# Nanobody substitutions against a YajG family lipoprotein

The target is a YajG family lipoprotein from Psychromonas, or possibly one domain of it. The site is mostly loop, with a helical stretch alongside, and offers both hydrophobic side chains and exposed backbone.

Target sequence: MTYLLLKKAYRAILITSTVLLMACSTSPTSVQLQPELSFKKTEPLMGSLIWGVHSQDQRIAHYLIAIENGDNENAARLVNESRNSRVIIEKVLQEQWIKQGLAIQADSANIIDIQLIKLLAEVEQNSLTYKIDSNIIIKVKLHADNKIFNKTFNSRFGEEGVFTADVEKVTKQLNDQLSQLLTEILHDSELNAKLQKI

Starting nanobody: QVQLQESGGGLVQAGGSLRLSCAASGRTSSIISFGWFRQAPGTEREFVAAIYTSGGSTYYADSVKGRFTISIDKAKNTVYLQMNSLKPEDTAVYYCAAFVRLSRTRAKWYWGQGTQVTVSS

Co-folded model of the target and the binder:
Amino acid sequence: MTYLLLKKAYRAILITSTVLLMACSTSPTSVQLQPELSFKKTEPLMGSLIWGVHSQDQRIAHYLIAIENGDNENAARLVNESRNSRVIIEKVLQEQWIKQGLAIQADSANIIDIQLIKLLAEVEQNSLTYKIDSNIIIKVKLHADNKIFNKTFNSRFGEEGVFTADVEKVTKQLNDQLSQLLTEILHDSELNAKLQKI
Amino acid sequence: QVQLQESGGGLVQAGGSLRLSCAASGRTSSIISFGWFRQAPGTEREFVAAIYTSGGSTYYADSVKGRFTISIDKAKNTVYLQMNSLKPEDTAVYYCAAFVRLSRTRAKWYWGQGTQVTVSS
Repeated sequence: MTYLLLKKAYRAILITSTVLLMACSTSPTSVQLQPELSFKKTEPLMGSLIWGVHSQDQRIAHYLIAIENGDNENAARLVNESRNSRVIIEKVLQEQWIKQGLAIQADSANIIDIQLIKLLAEVEQNSLTYKIDSNIIIKVKLHADNKIFNKTFNSRFGEEGVFTADVEKVTKQLNDQLSQLLTEILHDSELNAKLQKI
Repeated sequence: QVQLQESGGGLVQAGGSLRLSCAASGRTSSIISFGWFRQAPGTEREFVAAIYTSGGSTYYADSVKGRFTISIDKAKNTVYLQMNSLKPEDTAVYYCAAFVRLSRTRAKWYWGQGTQVTVSS
């Protein structure tokens, strides 16, 4: 009797705790980044190499926003991505490279490897104010024949605000930050020279 | 060795439609993708649309998305550009391009001579 009651209570506690943890720790709005490139005329990438585009997700965690209370008594509130941001970034870069005349076929032995290292807005929320510290790190690695080129692109954004951080506005800020960084990658003269001939 | 011949250009009023064709000849089995580019006087050549021969994936410049449609007839080795809702800013010489495989890692662009499209207001 006692053993069976403890098992039923344990299962009920586990189910309740799982639901409460999901509600408390991820009471979450899932958000999707949709980077938007400002399409100004871009110089054509008219090289003679055929590239395969790949990406790796090297992030420690896949939530996009972490909101931490200044009192440290509550778990951080996490906002998850609704779609994998690595896939979104790969698609945006690949589509723009194709538009600029870069030859892309998945089975090529020449590799563009896009490494998503960090994509996170960290928010410290207190009673009257908040601080945002947003970091994006993307490494682009080129491997053709026995030659290797890589370049790391960083973006950091900091802001202080009043009252409560609005998840929708933080998401927009992170999305704009990502859009700018992807634009920077696409306009990088050193990378573009290597894409045409390494 | 691929030769490209564009046709279907001409004069059209704003809001009208034109269909461009580009017939490919030569080593057409090595074509990876077709593209349409355009160049107005005093401007740089700009991308319009592309289609991959494998899988049929299509890409469009933002300025033409929803108005232009690229398609291919593989049996005729012919790529088309259907241009609807034409605007005066679409006035340009339109070039067909083919990206042709030379090896597993190398390819070359081949270009047509261009066809003039003029959209009057």

Numbering is sequential along each chain, with no antibody scheme applied. All structures and effects on binding here are computational judgments of a predicted interface, and none is measured.

At the start, the binder's CDR3 runs along target Ser48 and Ile50, pairing backbone to backbone. Its CDR2 and neighboring framework meet the helix bearing target Glu95, Ile98 and Lys99, while binder Trp109 and Trp111 rest against target Met46. Each candidate is compared with the parent sequence, the best design up to that point.

## Tyr59 to Gly and Arg101 to Lys

From what the model says, Tyr59 to Gly with Arg101 to Lys likely diminishes binding. In the parent, binder Tyr59 covers target Glu95 and Ile98, while Arg101 lies against target Ile50 and hydrogen-bonds to Gln105. Glycine removes the ring and lysine shortens the reach, but the candidate cannot be placed reliably, and either change could be responsible.

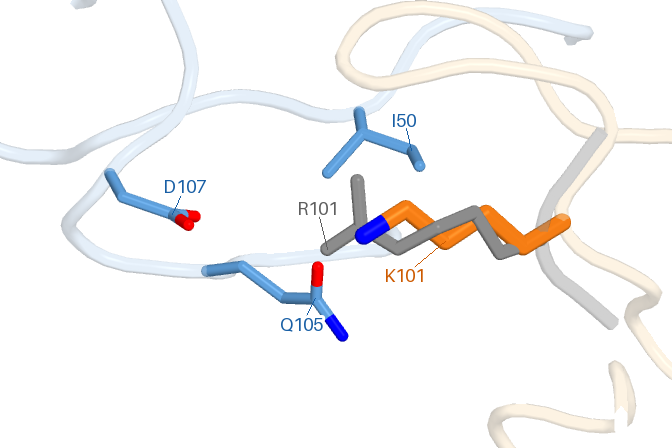
Arg101 to Lys near target Ile50, Gln105 and Asp107, with the old side chain gray, the new one orange and target residues blue. Here and below, any dashes link polar atoms that lie close in one sampled model; some don't hold up in repeat predictions, and the text doesn't count them.

## Arg101 to His and Arg104 to Pro

The predicted verdict on Arg101 to His with Arg104 to Pro is a neutral change. His101 only grazes target Ile50 and Gln105, losing the hydrogen bond, and Pro104 stays as marginal to target Ile50 and Ser108 as the arginine. Arg101's hydrogen bond thus seems dispensable, at least in this pairing. The parent is retained.

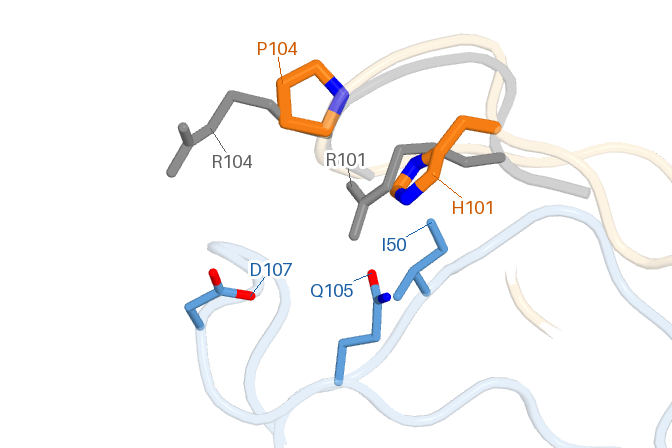
Arg101 to His and Arg104 to Pro, with target Ile50, Gln105 and Asp107.

## Tyr52 to His

Carrying Tyr52 to His, the binder is expected to attach less firmly. This CDR2 tyrosine leans on target Ile98 and hydrogen-bonds to the backbone of Ile104. The candidate has no dependable pose, but a shorter, more polar histidine probably cannot do both jobs.

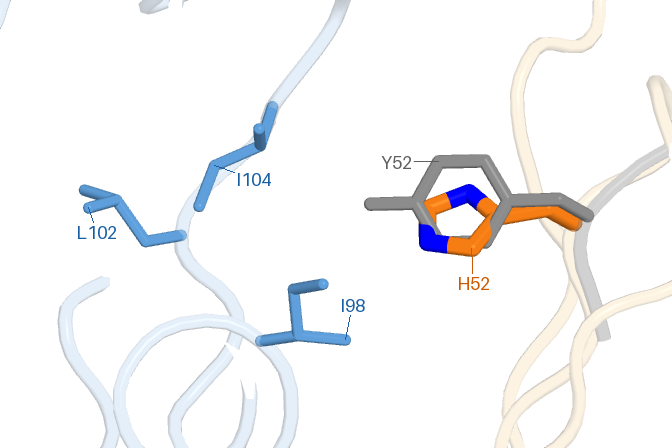
Tyr52 to His beside target Ile98, Leu102 and Ile104.

## Arg104 to Leu

By the model's account, Arg104 to Leu likely has no effect on binding. Both side chains merely brush target Ile50 and Ser108. This CDR3 position appears too peripheral for a hydrophobic residue to bury useful surface, and the parent stands.

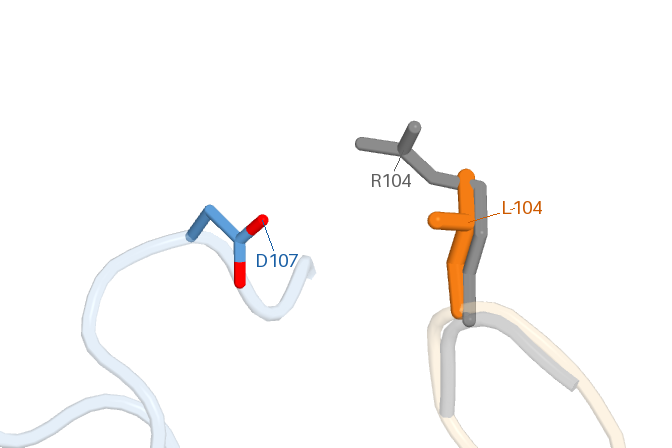
Arg104 to Leu, shown with target Asp107.

## Arg104 to Lys

Arg104 to Lys comes out as neutral in the prediction. Lysine preserves the charge and the same glancing approach to target Ile50 and Ser108. Since leucine does equally well, the charge seems to matter little, and arginine stays.

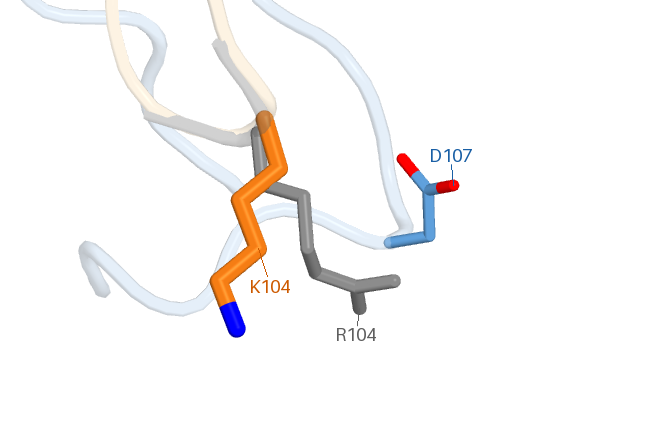
Arg104 to Lys, shown with target Asp107.

## Arg101 to Asn and Thr105 to Asn

With Arg101 to Asn and Thr105 to Asn, the binder is predicted to hold much less firmly. The parent's Thr105 rests against target Asn110 and uses its backbone to hydrogen-bond to Ile50 and Asn110. Asparagine might disturb that geometry, or fall short of target Gln105 from position 101. No trustworthy pose emerges, and the two effects cannot be separated.

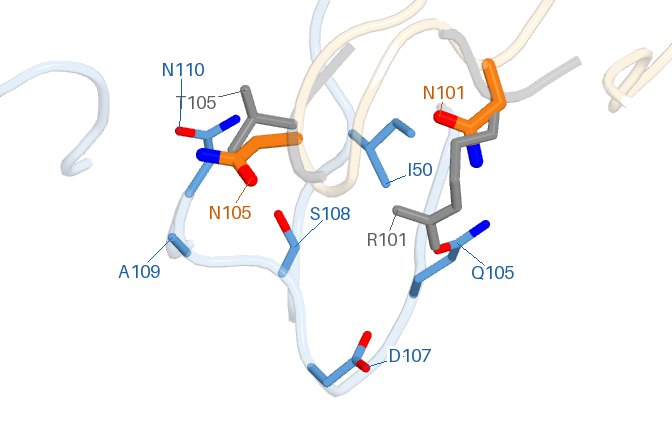
Arg101 to Asn and Thr105 to Asn, with target Ile50, Gln105 and Asp107 through Asn110.

## Arg101 to Thr and Ala107 to Ser

The model suggests that Arg101 to Thr with Ala107 to Ser sharply diminishes binding. Binder Ala107 pairs its backbone with target Ser48 and tucks against Ile50. Serine would bring a hydroxyl to that hydrophobic contact, while threonine lacks Arg101's reach. Either could contribute, and the candidate's placement is too uncertain to say more.

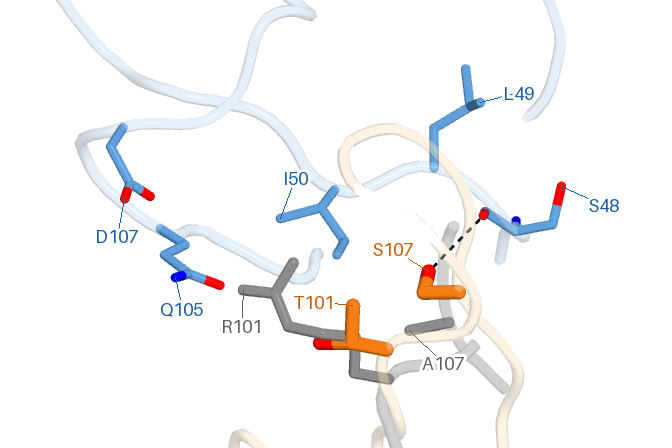
Arg101 to Thr and Ala107 to Ser, with target Ser48, Leu49, Ile50, Gln105 and Asp107.

## Ser103 to Pro

The computed result for Ser103 to Pro is a major setback. Binder Ser103 hardly meets target Ile50, so lost contacts do not explain it, and the candidate finds no reliable pose. Proline restricts the backbone and removes an amide hydrogen, which may distort CDR3 here even though it is accommodated at 104.

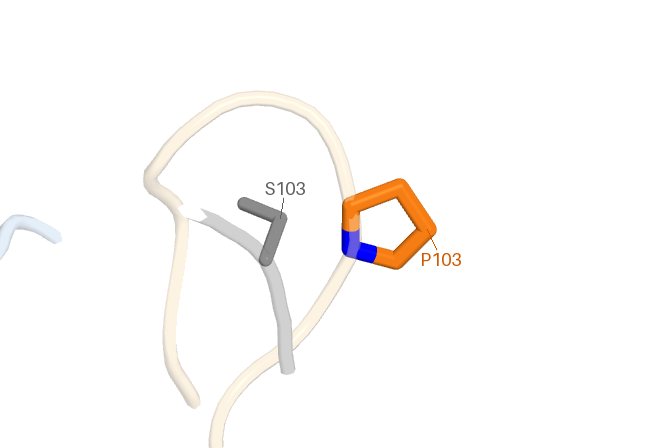
Ser103 to Pro, with no target residue near enough to be drawn.

## Thr105 to Ser

Carrying Thr105 to Ser, the binder is expected to attach about as firmly as before. Without the methyl group it loses its packing against target Asn110, but the backbone hydrogen bonds to Ile50 and Asn110 survive. The main chain appears to do the important work, and the parent is unchanged.

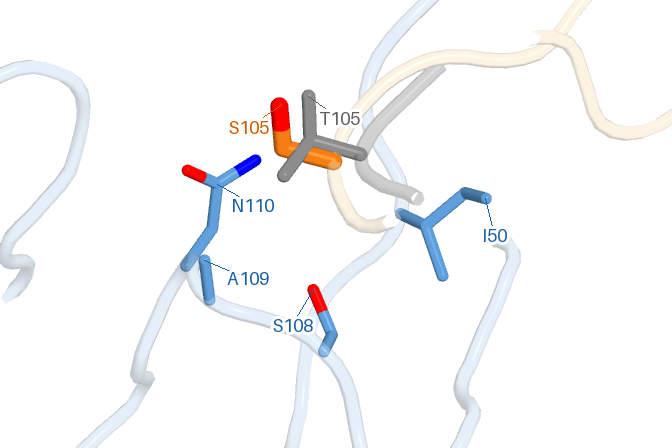
Thr105 to Ser among target Ile50, Ser108, Ala109 and Asn110.

## Arg106 to Tyr

According to the model, Arg106 to Tyr likely weakens binding greatly. Binder Arg106 hydrogen-bonds to target Ser48 and sits between the residues that pair with the target's backbone. A rigid ring may lose that bond or crowd the pairing, though there is no credible pose to check this against.

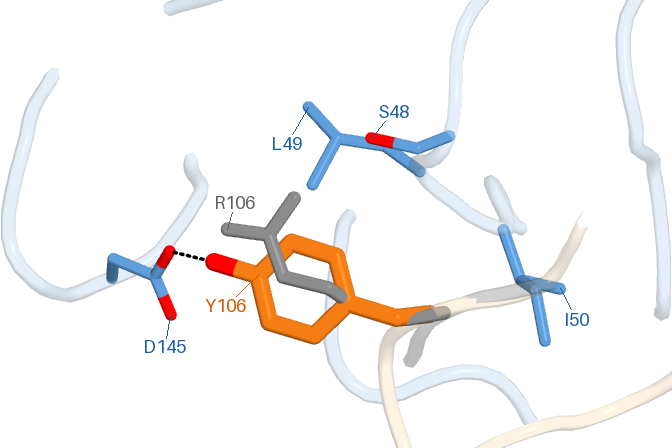
Arg106 to Tyr near target Ser48, Leu49, Ile50 and Asp145.

## Ala107 to Gln

Ala107 to Gln amounts to a severe predicted setback, and the candidate cannot be docked with confidence. Alanine's methyl fits against target Ile50 just where the binder's backbone meets Ser48. A long polar side chain plausibly pushes the chains apart, and a preference for small and nonpolar would also fit the earlier serine result.

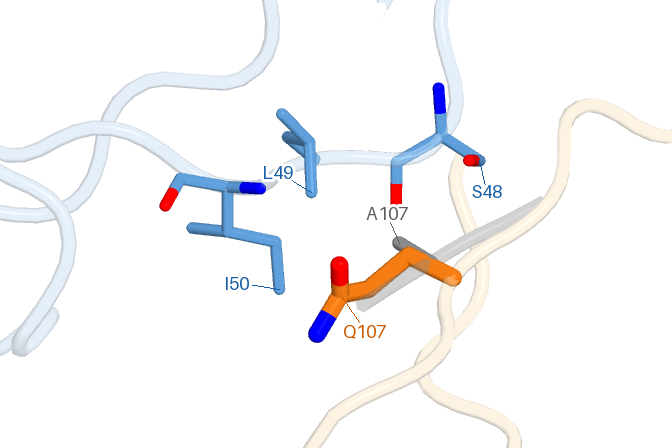
Ala107 to Gln laid onto the parent's pose, with target Ser48, Leu49 and Ile50.

## Trp109 to Gly

With Trp109 to Gly, the binder is predicted to attach more firmly. The tryptophan lies against target Met46 and Gly101, whereas glycine only skims Met46. Elsewhere, binder Phe37 and Arg45 now reach target Pro44 and Phe99 reaches Met46, although the salt bridge from binder Asp62 to target Lys99 is lost. The indole may have been hindering a better fit of its neighbors. This becomes the parent sequence.

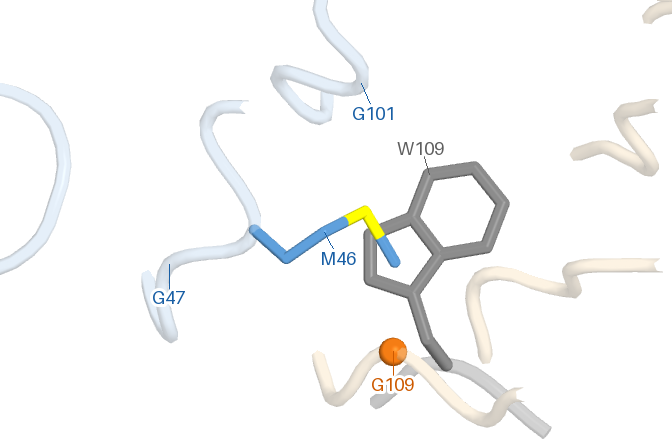
Trp109 to Gly beside target Met46, Gly47 and Gly101.

## Phe99 to Leu and Tyr110 to Gln

From what the model says, Phe99 to Leu with Tyr110 to Gln likely enhances binding substantially. Phe99 spans target Met46, Gly101, Leu102 and Ala103, while leucine keeps only Ala103. Tyr110 just grazes Met46, and glutamine has no consistent target contact. Meanwhile binder Phe37 settles against target Met46, and binder Glu44 against target Glu43. Less aromatic bulk may let the framework seat better, but neither substitution can be credited alone. Both are carried forward.

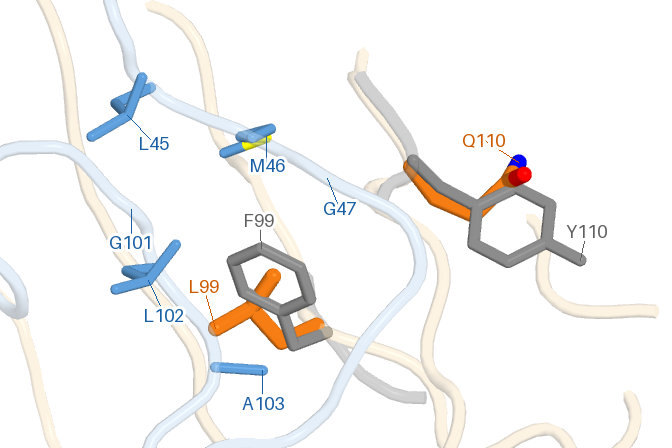
Phe99 to Leu and Tyr110 to Gln, with target Leu45 through Gly47 and Gly101 through Ala103.

## Thr105 to Leu

The prediction for Thr105 to Leu is a neutral change. Leucine keeps the backbone bonds to target Ile50 and Asn110 and extends its packing to Ala109, while binder Phe47 gains a backbone bond to target Thr42. The additions bring no evident benefit, again suggesting that the main chain matters most here. Threonine stays.

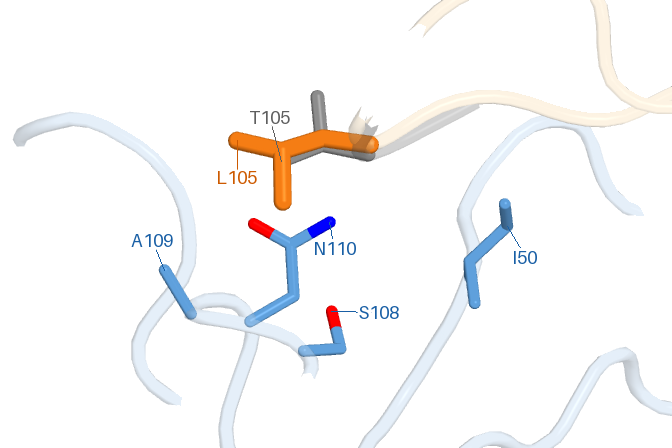
Thr105 to Leu among target Ile50, Ser108, Ala109 and Asn110.

## Tyr59 to Arg and Arg101 to Lys

Carrying Tyr59 to Arg and Arg101 to Lys, the binder is expected to attach far less firmly. Locally things look sound: Arg59 still meets target Glu95 and Ile98 and adds a salt bridge to Glu95, while Lys101 keeps the contacts with Ile50 and Gln105. Binder Thr43 also reaches target Lys41.

However, binder Tyr52 loses its bond to target Ile104, Tyr60 its bond to Lys99, and Ile32 its contact with Ile50, which may outweigh those gains. Both candidates that replace Tyr59 also carry Lys101, so the cause remains unresolved. The parent is kept.

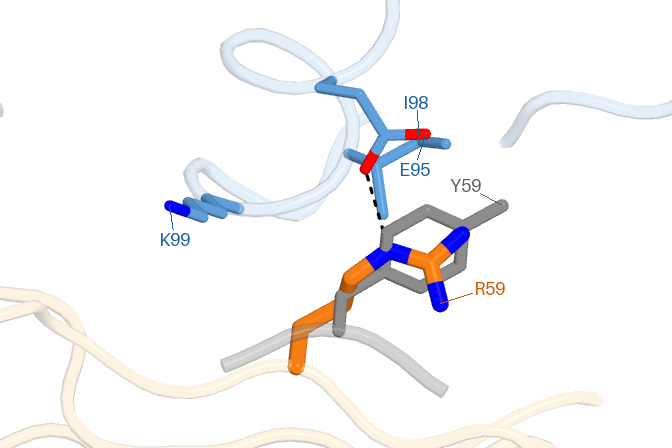
Tyr59 to Arg against target Glu95, Ile98 and Lys99.

## Gly109 to Tyr

The model indicates that Gly109 to Tyr likely enhances binding. Where glycine scarcely reaches target Met46, tyrosine lies against Met46 and Gly101 and hydrogen-bonds to the Gly101 backbone. The salt bridge from binder Asp62 to target Lys99 returns, while framework contacts with target Lys41, Glu43 and Pro44 lapse. Tyrosine is narrower than the original tryptophan and adds a polar anchor, which may explain the gain. Leu99 and Gln110 are also present now, so the two rings are never compared directly. This becomes the parent sequence.

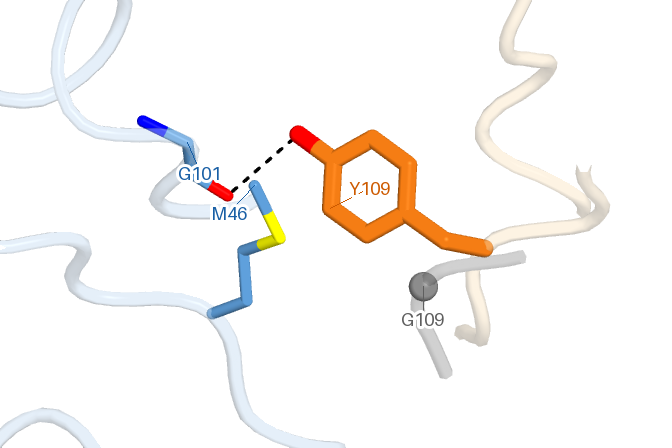
Gly109 to Tyr beside target Met46 and Gly101.

## Arg104 to Val

Arg104 to Val registers as neutral in the prediction. Arginine brushes target Ile50, Asp107 and Ser108, and valine only Ile50 and Ser108. As with the other residues tried here, little seems to depend on the side chain, and the parent stands.

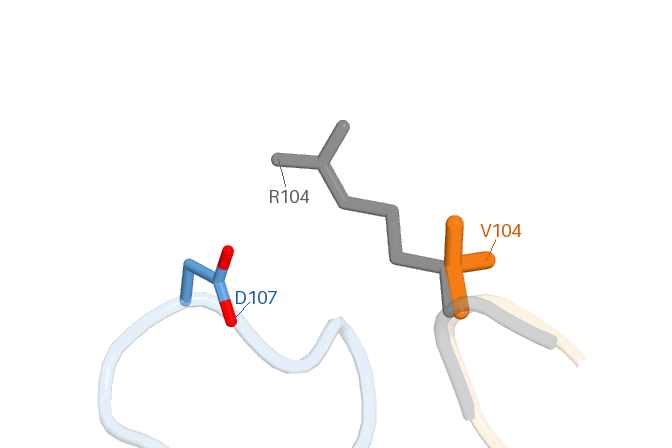
Arg104 to Val, shown with target Asp107.

## The resulting design

The best design carries Phe99 to Leu, Trp109 to Tyr (by way of glycine) and Tyr110 to Gln. It is predicted to bind far better than the start, with a confidently modelled interface.

Final sequence: QVQLQESGGGLVQAGGSLRLSCAASGRTSSIISFGWFRQAPGTEREFVAAIYTSGGSTYYADSVKGRFTISIDKAKNTVYLQMNSLKPEDTAVYYCAALVRLSRTRAKYQWGQGTQVTVSS

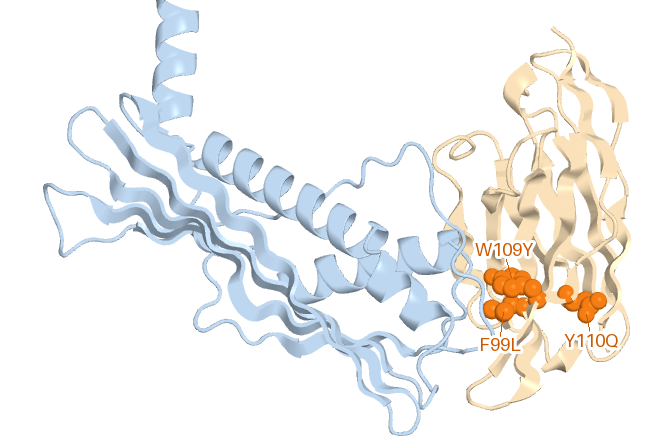
The whole final complex, with the target pale blue, the binder pale orange and side chains that differ from the start as orange spheres.

## What this target wants

The predictions favor a CDR3 that pairs with the target's backbone at Ser48 and Ile50. That calls for a small nonpolar residue at binder 107 and an arginine at 106 to hydrogen-bond to Ser48. Position 105 contributes mainly backbone and accepts threonine, serine or leucine, while 104 tolerates everything tried.

Around target Met46 and Gly101, the predictions favor tyrosine at binder 109, with Leu99 and Gln110 as a pair and framework Phe37 and Trp111 against Met46. On the helix side, they support Tyr52 bridging target Ile98 and the Ile104 backbone, with binder Tyr60 and Asp62 holding target Lys99. Tyr59 and Arg101 are prudent to keep, though neither is tested alone, and in the final model Arg101 engages both target Gln105 and Asp107.

The substitutions to avoid, on these predictions, are histidine at 52, proline at 103, tyrosine at 106 and glutamine at 107. An added salt bridge or extra packing should be judged by what happens across the rest of the interface.